Researcher: An exposed phenylalanine sits among the strands of our target, holo-[acyl-carrier-protein] synthase from Oceanospirillaceae, and an 89-residue helical minibinder is modelled across it.

The target sequence is: MAVVSETTLPEAFSGVSGIVGIGTDLLDSARIEKAYQRHGERLVKRFLTPAEQQVWQQRGQSINYLAKRYAAKEALAKSLGTGIAKGIGFQQLEVLNDPQGAPMVNLYGAALEKMQQLGGRQALISLSDEGNWIQAFAVLSA

The starting binder is: SREEEERLKRAIRKLLRLIADFLGKGNHSLLDRIERNSPFSADDLFLVLEAFYEVFQKRFPGDTPEEREVRRSYREVKRAYEEFRRRNQ

Structure prediction before any mutation:
């Protein structure tokens, strides 16, 4: 679902607006489990940054952690207007936690450049799961 | 008017919180962080509402009284927002 691609922010957002991009992703965690069963650590190394891989190991190689990061990165990429495409890749979209436990997003390379082109200074994310659904909302804030 | 915008923002926030209850943990925290990080206009909040509602529609396509209330409220808020935009732009 390409929420951001349908939402060119109005001119009011370019001046004093707080939001310059928004994206969502909704997935069935079983899809990630099956992909992991098929590809193993190749999948992990593709999806997760080194720092995320360290957390993943600390959390017992959690499928839930992996699925949440996949959904987060898809939502973030959509908030940039591209999805995972056009030079925007998983390694550029890092989601960790700050010392208070809140989600912390780091963008690198082309992803960072794209956010700056949109006028964004910060990316915010929400991750949640209920049953097999994993969902993410990503907001780029000016 | 400023009073009109504040009423609209309150309505959008109320609906966002109701949808967040359906969508699960973390979404209330995101809404809190959005509001703390920047003063948000009715335009900003409505954009978030559109995103939340789109996911709600995909996950909750049923017809329980609670689901119907969300959809009815969304139609009312959307109408109010569109009128606000027309009168203030």
């Amino acid at each position: 679902m390409a929420v951001v691609s349908e939402t060119t922010l109005p001119e009011a957002f370019s001046g004093v607006s707080g939001i310059v991009g928004i994206g969502t992703d909704l997935l069935d965690s079983a899809r990630i489990e099956k992909a992991y069963q098929r590809h193993g650590e190749r999948l992990v190394k593709r999806f997760l940054t080194p720092a995320e891989q360290q957390v993943w190991q600390q959390r017992g190689q959690s499928i839930n952690y992996l699925a949440k990061r996949y959904a987060a990165k898809e939502a973030l990429a959509k908030s940039l207007g591209t999805g995972i495409a056009k030079g925007i890749g998983f390694q550029q979209l890092e989601v960790l936690n700050d010392p208070q436990g809140a989600p912390m997003v780091n963008l690198y390379g082309a992803a960072l450049e794209k956010m700056q082109q949109l006028g964004g200074r910060q990316a915010l994310i929400s991750l949640s799961d209920e049953g097999n659904w994993i969902q993410a909302f990503a907001v780029l804030s000016a | 008017s400023r009073e009109e915008e504040e009423r609209l923002k309150r309505a959008i926030r109320k609906l966002l919180r109701l949808i967040a209850d359906f969508l699960g943990k973390g979404n209330h925290s995101l809404l809190d962080r959005i509001e703390r990080n920047s003063p948000f206009s009715a335009d900003d909040l409505f954009l978030v509402l559109e995103a939340f509602y789109e996911v709600f529609q995909k996950r909750f396509p049923g017809d329980t009284p609670e689901e119907r209330e969300v959809r009815r409220s969304y139609r009312e808020v959307k109408r109010a927002y569109e009128e606000f935009r027309r009168r203030n732009q």

How do they meet?

Modeller: Every structure and outcome here is computed, with designs judged by their predicted interfaces and nothing measured. That phenylalanine is target Phe137, surrounded by binder Leu23, Asn27, Ala51, Phe52 and Val55. The binder's second helix follows the target strand from Leu124 to Ser128. Its third helix runs from the target loop at Gly18 and Ile19 to a salt bridge between binder Arg59 and target Glu130.

Researcher: What does L18Q do in the first helix?

Modeller: L18Q scores above the start and becomes the template, the design that further changes build on. Neither leucine nor glutamine here keeps a contact with the target. Elsewhere, binder Val48 gains packing against target Ile22, while binder Asn27 loses its hydrogen bond to target Ser128. These shifts do not clearly explain the gain.

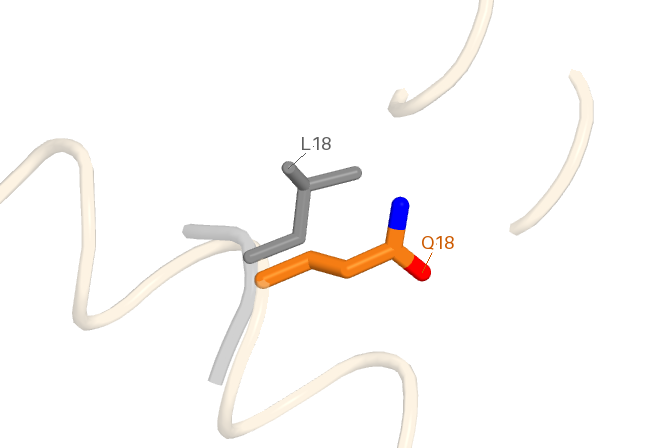
L18Q, with the old side chain gray and the new one orange; target residues, blue in close-ups, are too distant to appear. The close-ups each come from a single predicted structure, whose polar contacts are dashed; the text counts only contacts that most of the models share.

Researcher: And G26E, in the second helix?

Modeller: G26E comes out ahead in the prediction and joins the template. Glycine only grazes target Ser126, whereas glutamate lies against target Leu127 and Ser128 and hydrogen bonds to the latter. Binder Asn27 regains its bond to Ser128, and the backbone of binder Leu23 switches from that serine to target Gln135. The likely benefit is a side chain that reaches a polar partner, perhaps helped by glutamate's greater preference for helices.

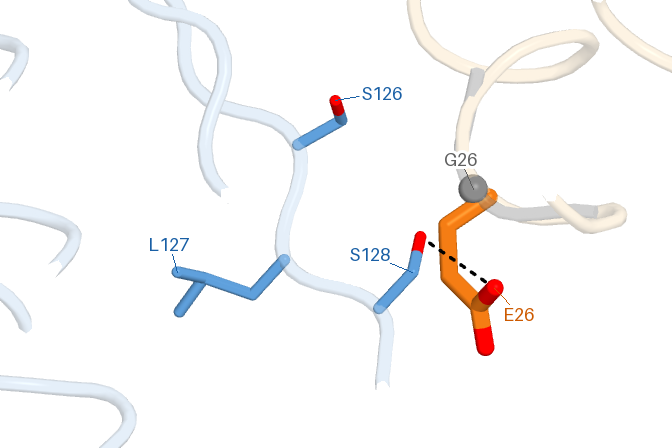
G26E beside target Ser126, Leu127 and Ser128.

Researcher: What about A80E, in the fourth helix?

Modeller: A80E ranks about level with the template and is not kept. Neither side chain engages the target consistently, so the added charge has no evident partner there.

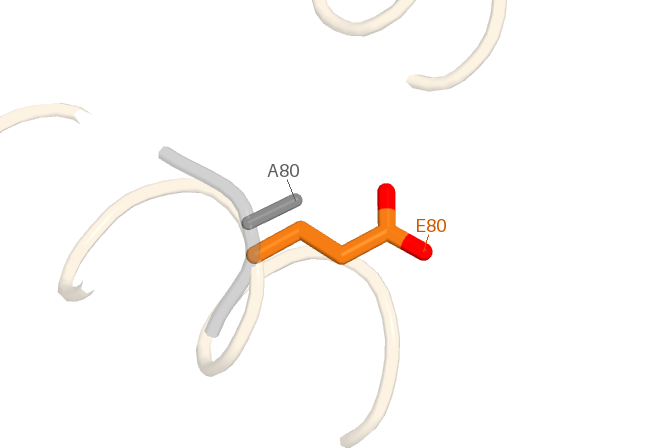
A80E, with no target residue near enough to draw.

Researcher: What happens when E26R reverses the charge at position 26?

Modeller: E26R scores far below the template. Arginine still rests against target Leu127 and Ser128, but the hydrogen bond to Ser128 disappears. Binder Asn27 also loses its bond to that serine, and binder Arg33 loses the one it makes in the template to the backbone of target Ile125. Arginine cannot accept hydrogen bonds as a carboxylate does, which may unsettle this whole polar row.

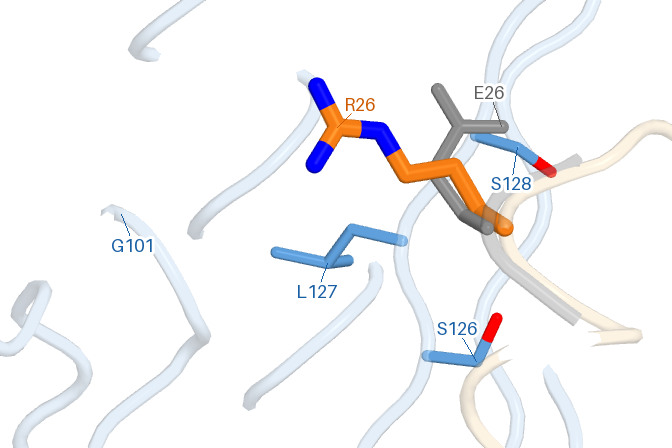
E26R with target Gly101, Ser126, Leu127 and Ser128.

Researcher: How does L30E/R33K/I34Y/E54W fare?

Modeller: This mutant ranks far lower, and the prediction cannot place it reliably on the target. In the template, binder Leu30 covers target Leu124 and Ser126, Arg33 bonds to the target's Ile125 backbone, Ile34 meets target Val139, and Glu54 lies near the like charge of target Glu6. Putting a charge against Leu124 could be costly, but no single change can be blamed.

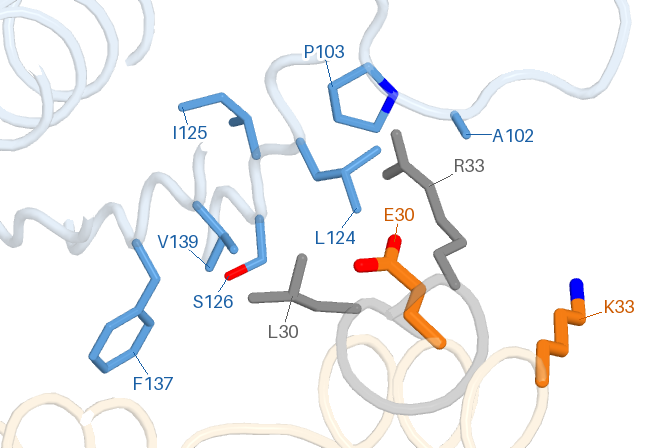
L30E/R33K from this mutant, laid onto the template's pose near target Leu124, Ile125 and Ser126.

Researcher: Does shortening an acid with E35D matter?

Modeller: The predicted effect of E35D is neutral, so the template stays. This second-helix position has no lasting target contact with either acid.

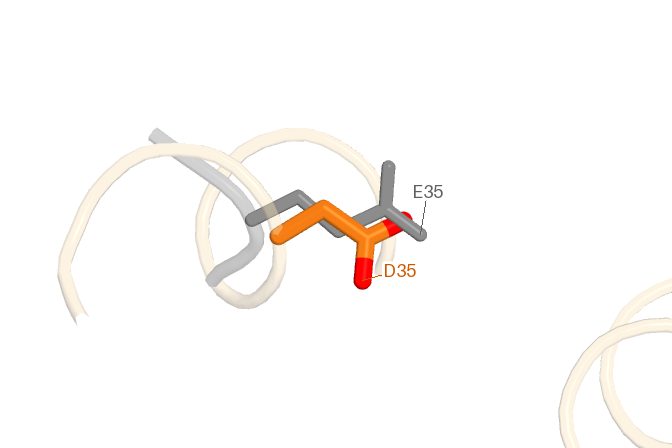
E35D, with no target residue within drawing range.

Researcher: And N37L, at the end of that helix?

Modeller: N37L scores about the same as the template and is set aside. Asparagine hydrogen bonds to target Gln122, while leucine leans against it instead. The new packing may roughly repay the lost bond.

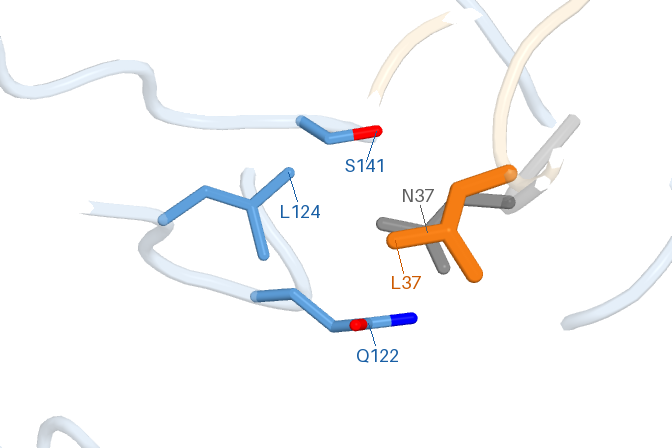
N37L near target Gln122, Leu124 and Ser141.

Researcher: What does E26D do?

Modeller: E26D comes out behind in the prediction. Aspartate keeps the charge and the contact with target Leu127, but neither touches nor bonds to target Ser128. It is one methylene shorter than glutamate, which suggests that negative charge is insufficient without the reach.

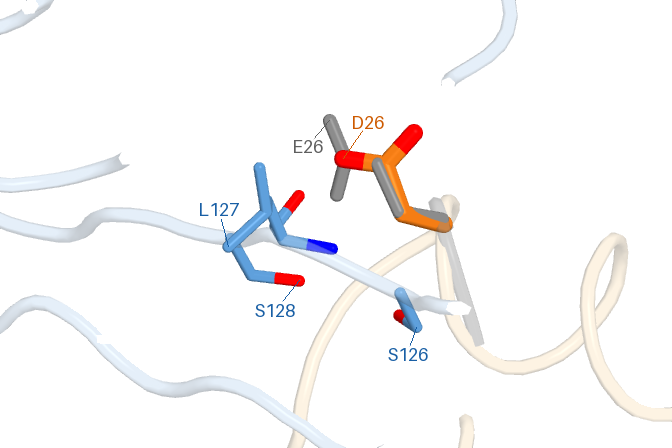
E26D alongside target Ser126, Leu127 and Ser128.

Researcher: How about N37V?

Modeller: N37V leaves the ranking essentially unchanged and is not adopted. Like leucine, valine trades the hydrogen bond to target Gln122 for packing, and binder Arg59 also picks up target Trp133. Position 37 seems to accept either polar or nonpolar contact.

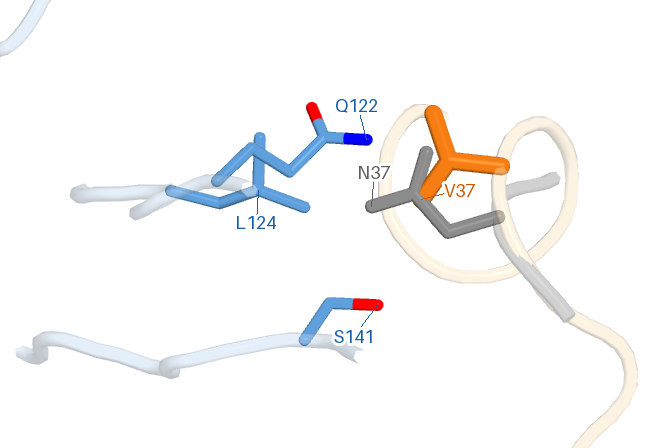
N37V near target Gln122, Leu124 and Ser141.

Researcher: What comes of V48Y/E50K/K58Y/R85H?

Modeller: The predicted effect is strongly negative. Binder Tyr48 keeps valine's contact with target Ile22 and adds Val139, while binder Tyr58 keeps lysine's contact with target Leu26 and adds Trp133. Positions 50 and 85 stay out of the interface. However, binder Ala51 loses target Ile22 and Phe137, and binder Val55 loses target Thr24. The larger rings may prop the third helix away from the sheet, though their individual effects are not separated.

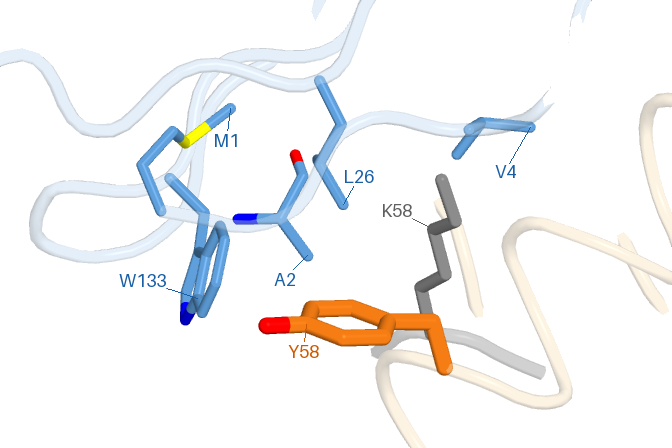
K58Y from this mutant, with target residues including Leu26 and Trp133.

Researcher: And V48D alone?

Modeller: V48D ranks far below the template. Valine sits against target Ile22, whereas the aspartate mutant has no dependable bound arrangement. A plausible reason is the cost of stripping water from a carboxylate to set it against a hydrocarbon side chain.

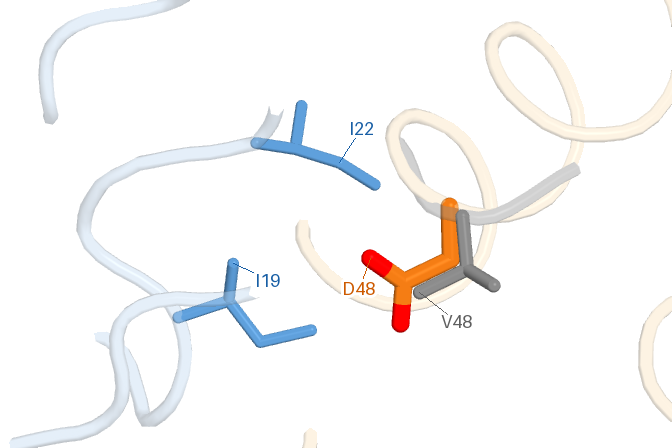
V48D laid onto the template's pose, beside target Ile19 and Ile22.

Researcher: What about its neighbour, with L47M?

Modeller: L47M comes out roughly even, so leucine stays. Methionine settles against target Ile19 and Ile22, which leucine only brushes, but binder Arg33 loses its bond to the target's Ile125 backbone. The gain and loss may offset each other.

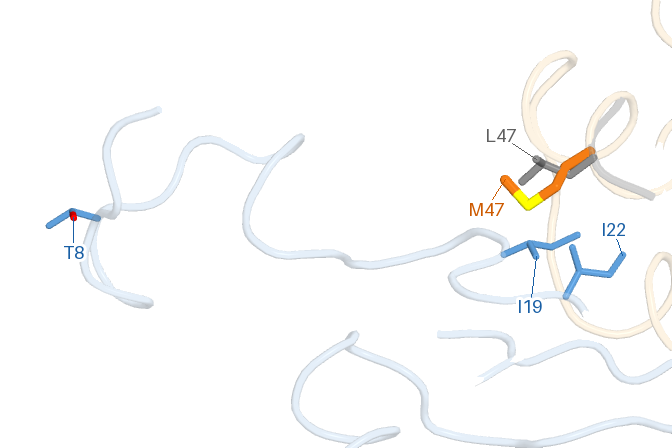
L47M with target Thr8, Ile19 and Ile22.

Researcher: What does D44F do, early in the third helix?

Modeller: D44F falls far behind in the prediction. Binder Asp44 nestles against target Gly18 and Ile19 and hydrogen bonds to their backbone. With phenylalanine, the binder's placement becomes uncertain. The ring cannot make those bonds, so an anchor on the loop is probably lost.

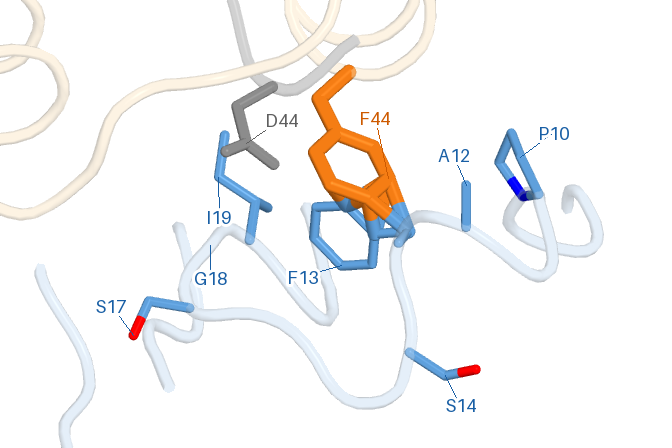
D44F with target residues including Phe13, Ser17, Gly18 and Ile19.

Researcher: How does R2E/F22N/E26N/R36E compare?

Modeller: It scores far below the template. Of these positions, only 26 holds a target contact before or after. Asn26 bonds through its backbone to target Ser126 and also bonds to the target's Leu127 backbone, but it touches Ser128 without glutamate's hydrogen bond. Binder Asn27 and Arg33 lose their bonds to target Ser128 and Ile125, and binder Ala51 leaves target Phe137. This partly resembles E26R, although the other changes could contribute through the binder's fold or charge.

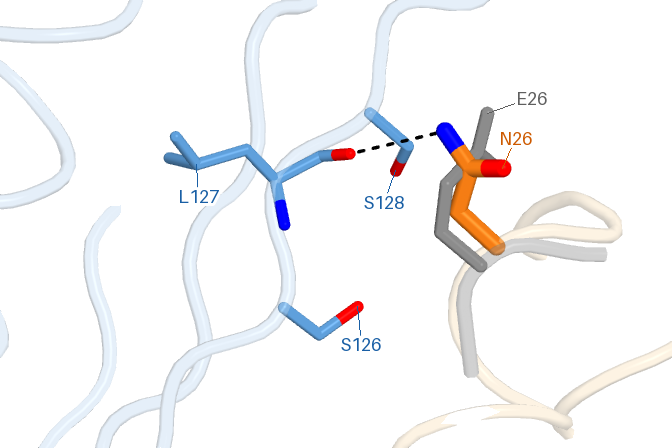
E26N from this mutant, beside target Ser126, Leu127 and Ser128.

Researcher: And D44I?

Modeller: D44I has a large negative predicted effect. Isoleucine touches target Ser17 and Ile19, but aspartate's bonds to the loop backbone are gone. Farther away, binder Arg33 and Asn37 lose their bonds to target Ile125 and Gln122, and binder Ala51 parts from target Ile22. Taken with D44F, this suggests that hydrophobic bulk cannot replace a hydrogen bond acceptor here.

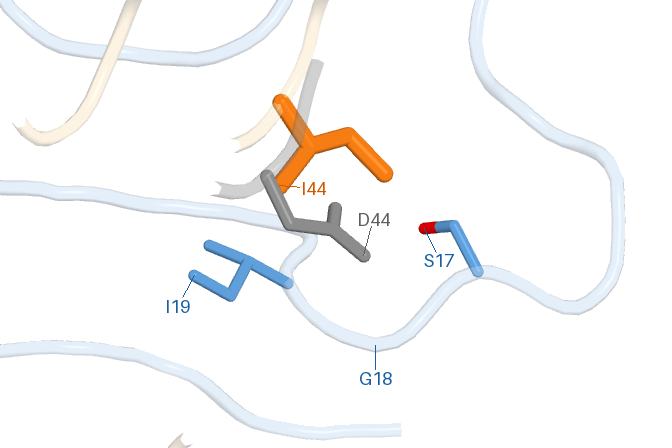
D44I against target Ser17, Gly18 and Ile19.

Researcher: What happens with E26Q/R33M/I34L/Q89N?

Modeller: That mutant ranks much lower. Gln26 touches target Ser128 without bonding to it and loses Leu127. Met33 gives up arginine's bond to target Ile125, Leu34 gives up isoleucine's packing against target Val139, and both merely skim target Leu124. Position 89 has no stable target partner either way. Binder Asn27, Leu30 and Asn37 also lose interactions with target Ser128, Leu124 and Gln122, respectively. The second helix appears to loosen along its length, with no one change isolated as the cause.

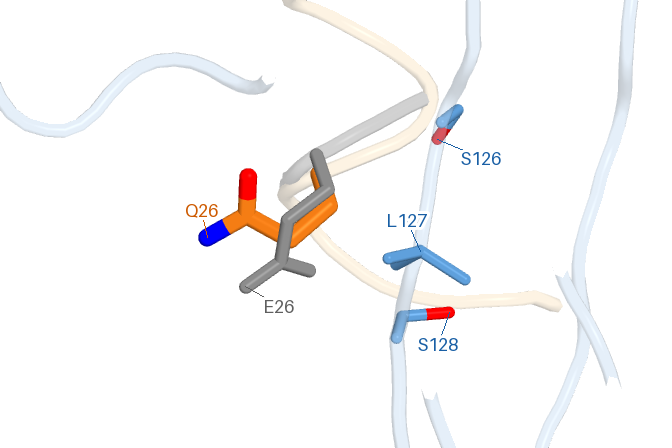
E26Q from this mutant, with target Ser126, Leu127 and Ser128.

Researcher: What about E35D/N37L/S38G/L45Y?

Modeller: This mutant ranks higher, and all four changes enter the template. Leu37 replaces the hydrogen bond to target Gln122 with packing. Gly38, in a binder loop, drops serine's faint contact with target Gly18, and positions 35 and 45 have no persistent target contact before or after. E35D and N37L are each neutral alone, so the gain may come from S38G, L45Y or the combination. The contacts do not explain it.

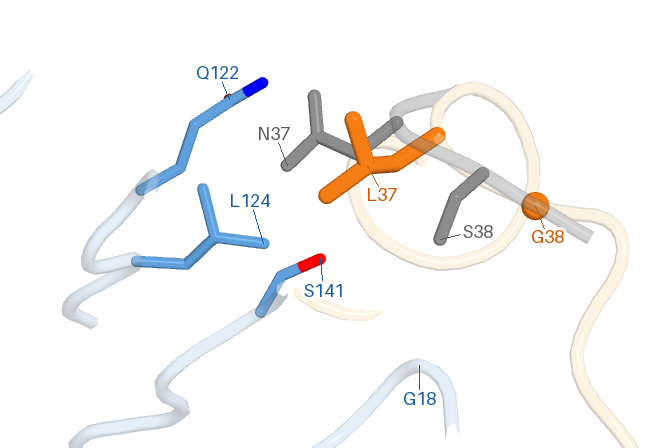
N37L/S38G from this mutant, near target Gly18, Gln122, Leu124 and Ser141.

Researcher: Which design is best overall?

Modeller: The one carrying L18Q/G26E/E35D/N37L/S38G/L45Y. It scores far above the start, and its interface is predicted with confidence.

Its sequence is: SREEEERLKRAIRKLLRQIADFLGKENHSLLDRIDRLGPFSADDYFLVLEAFYEVFQKRFPGDTPEEREVRRSYREVKRAYEEFRRRNQ

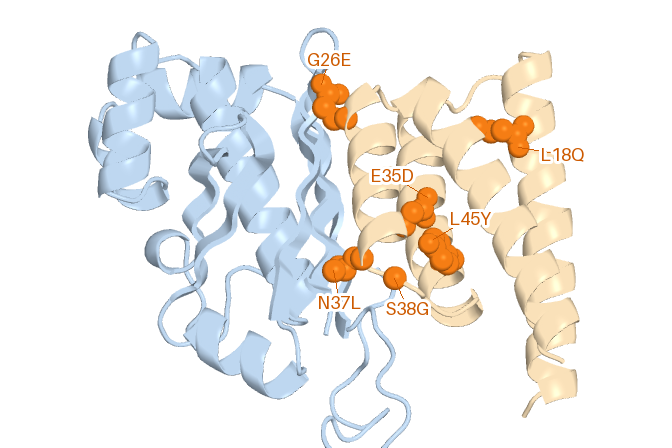
The final complex, with the target pale blue, the binder pale orange and side chains that differ from the start as orange spheres.

Researcher: So what does this target want from a binder?

Modeller: The predictions favor a snug hydrophobic centre with polar anchors around it. Binder Leu23, Ala51, Phe52 and Val55 enclose target Phe137, Val48 meets target Ile22, and Leu30 covers target Leu124. At one end, binder Lys58 and Arg59 lie on target Leu26, with Arg59 pairing with target Glu130. Of these, only Val48 is changed alone, so the others' roles are inferred mainly from the modelled structure.

The clearest polar preferences are glutamate at binder position 26, long enough to bond to target Ser128 alongside binder Asn27, and aspartate at 44, bonding to the target loop backbone at Ile19. Binder positions 35, 37, 47 and 80 tolerate the substitutions tried. The predictions disfavor a shorter acid or a positive charge at 26, hydrophobic residues at 44 and an acid at 48, as well as combinations that strip contacts from the second helix or add bulk to the third at the expense of its close packing.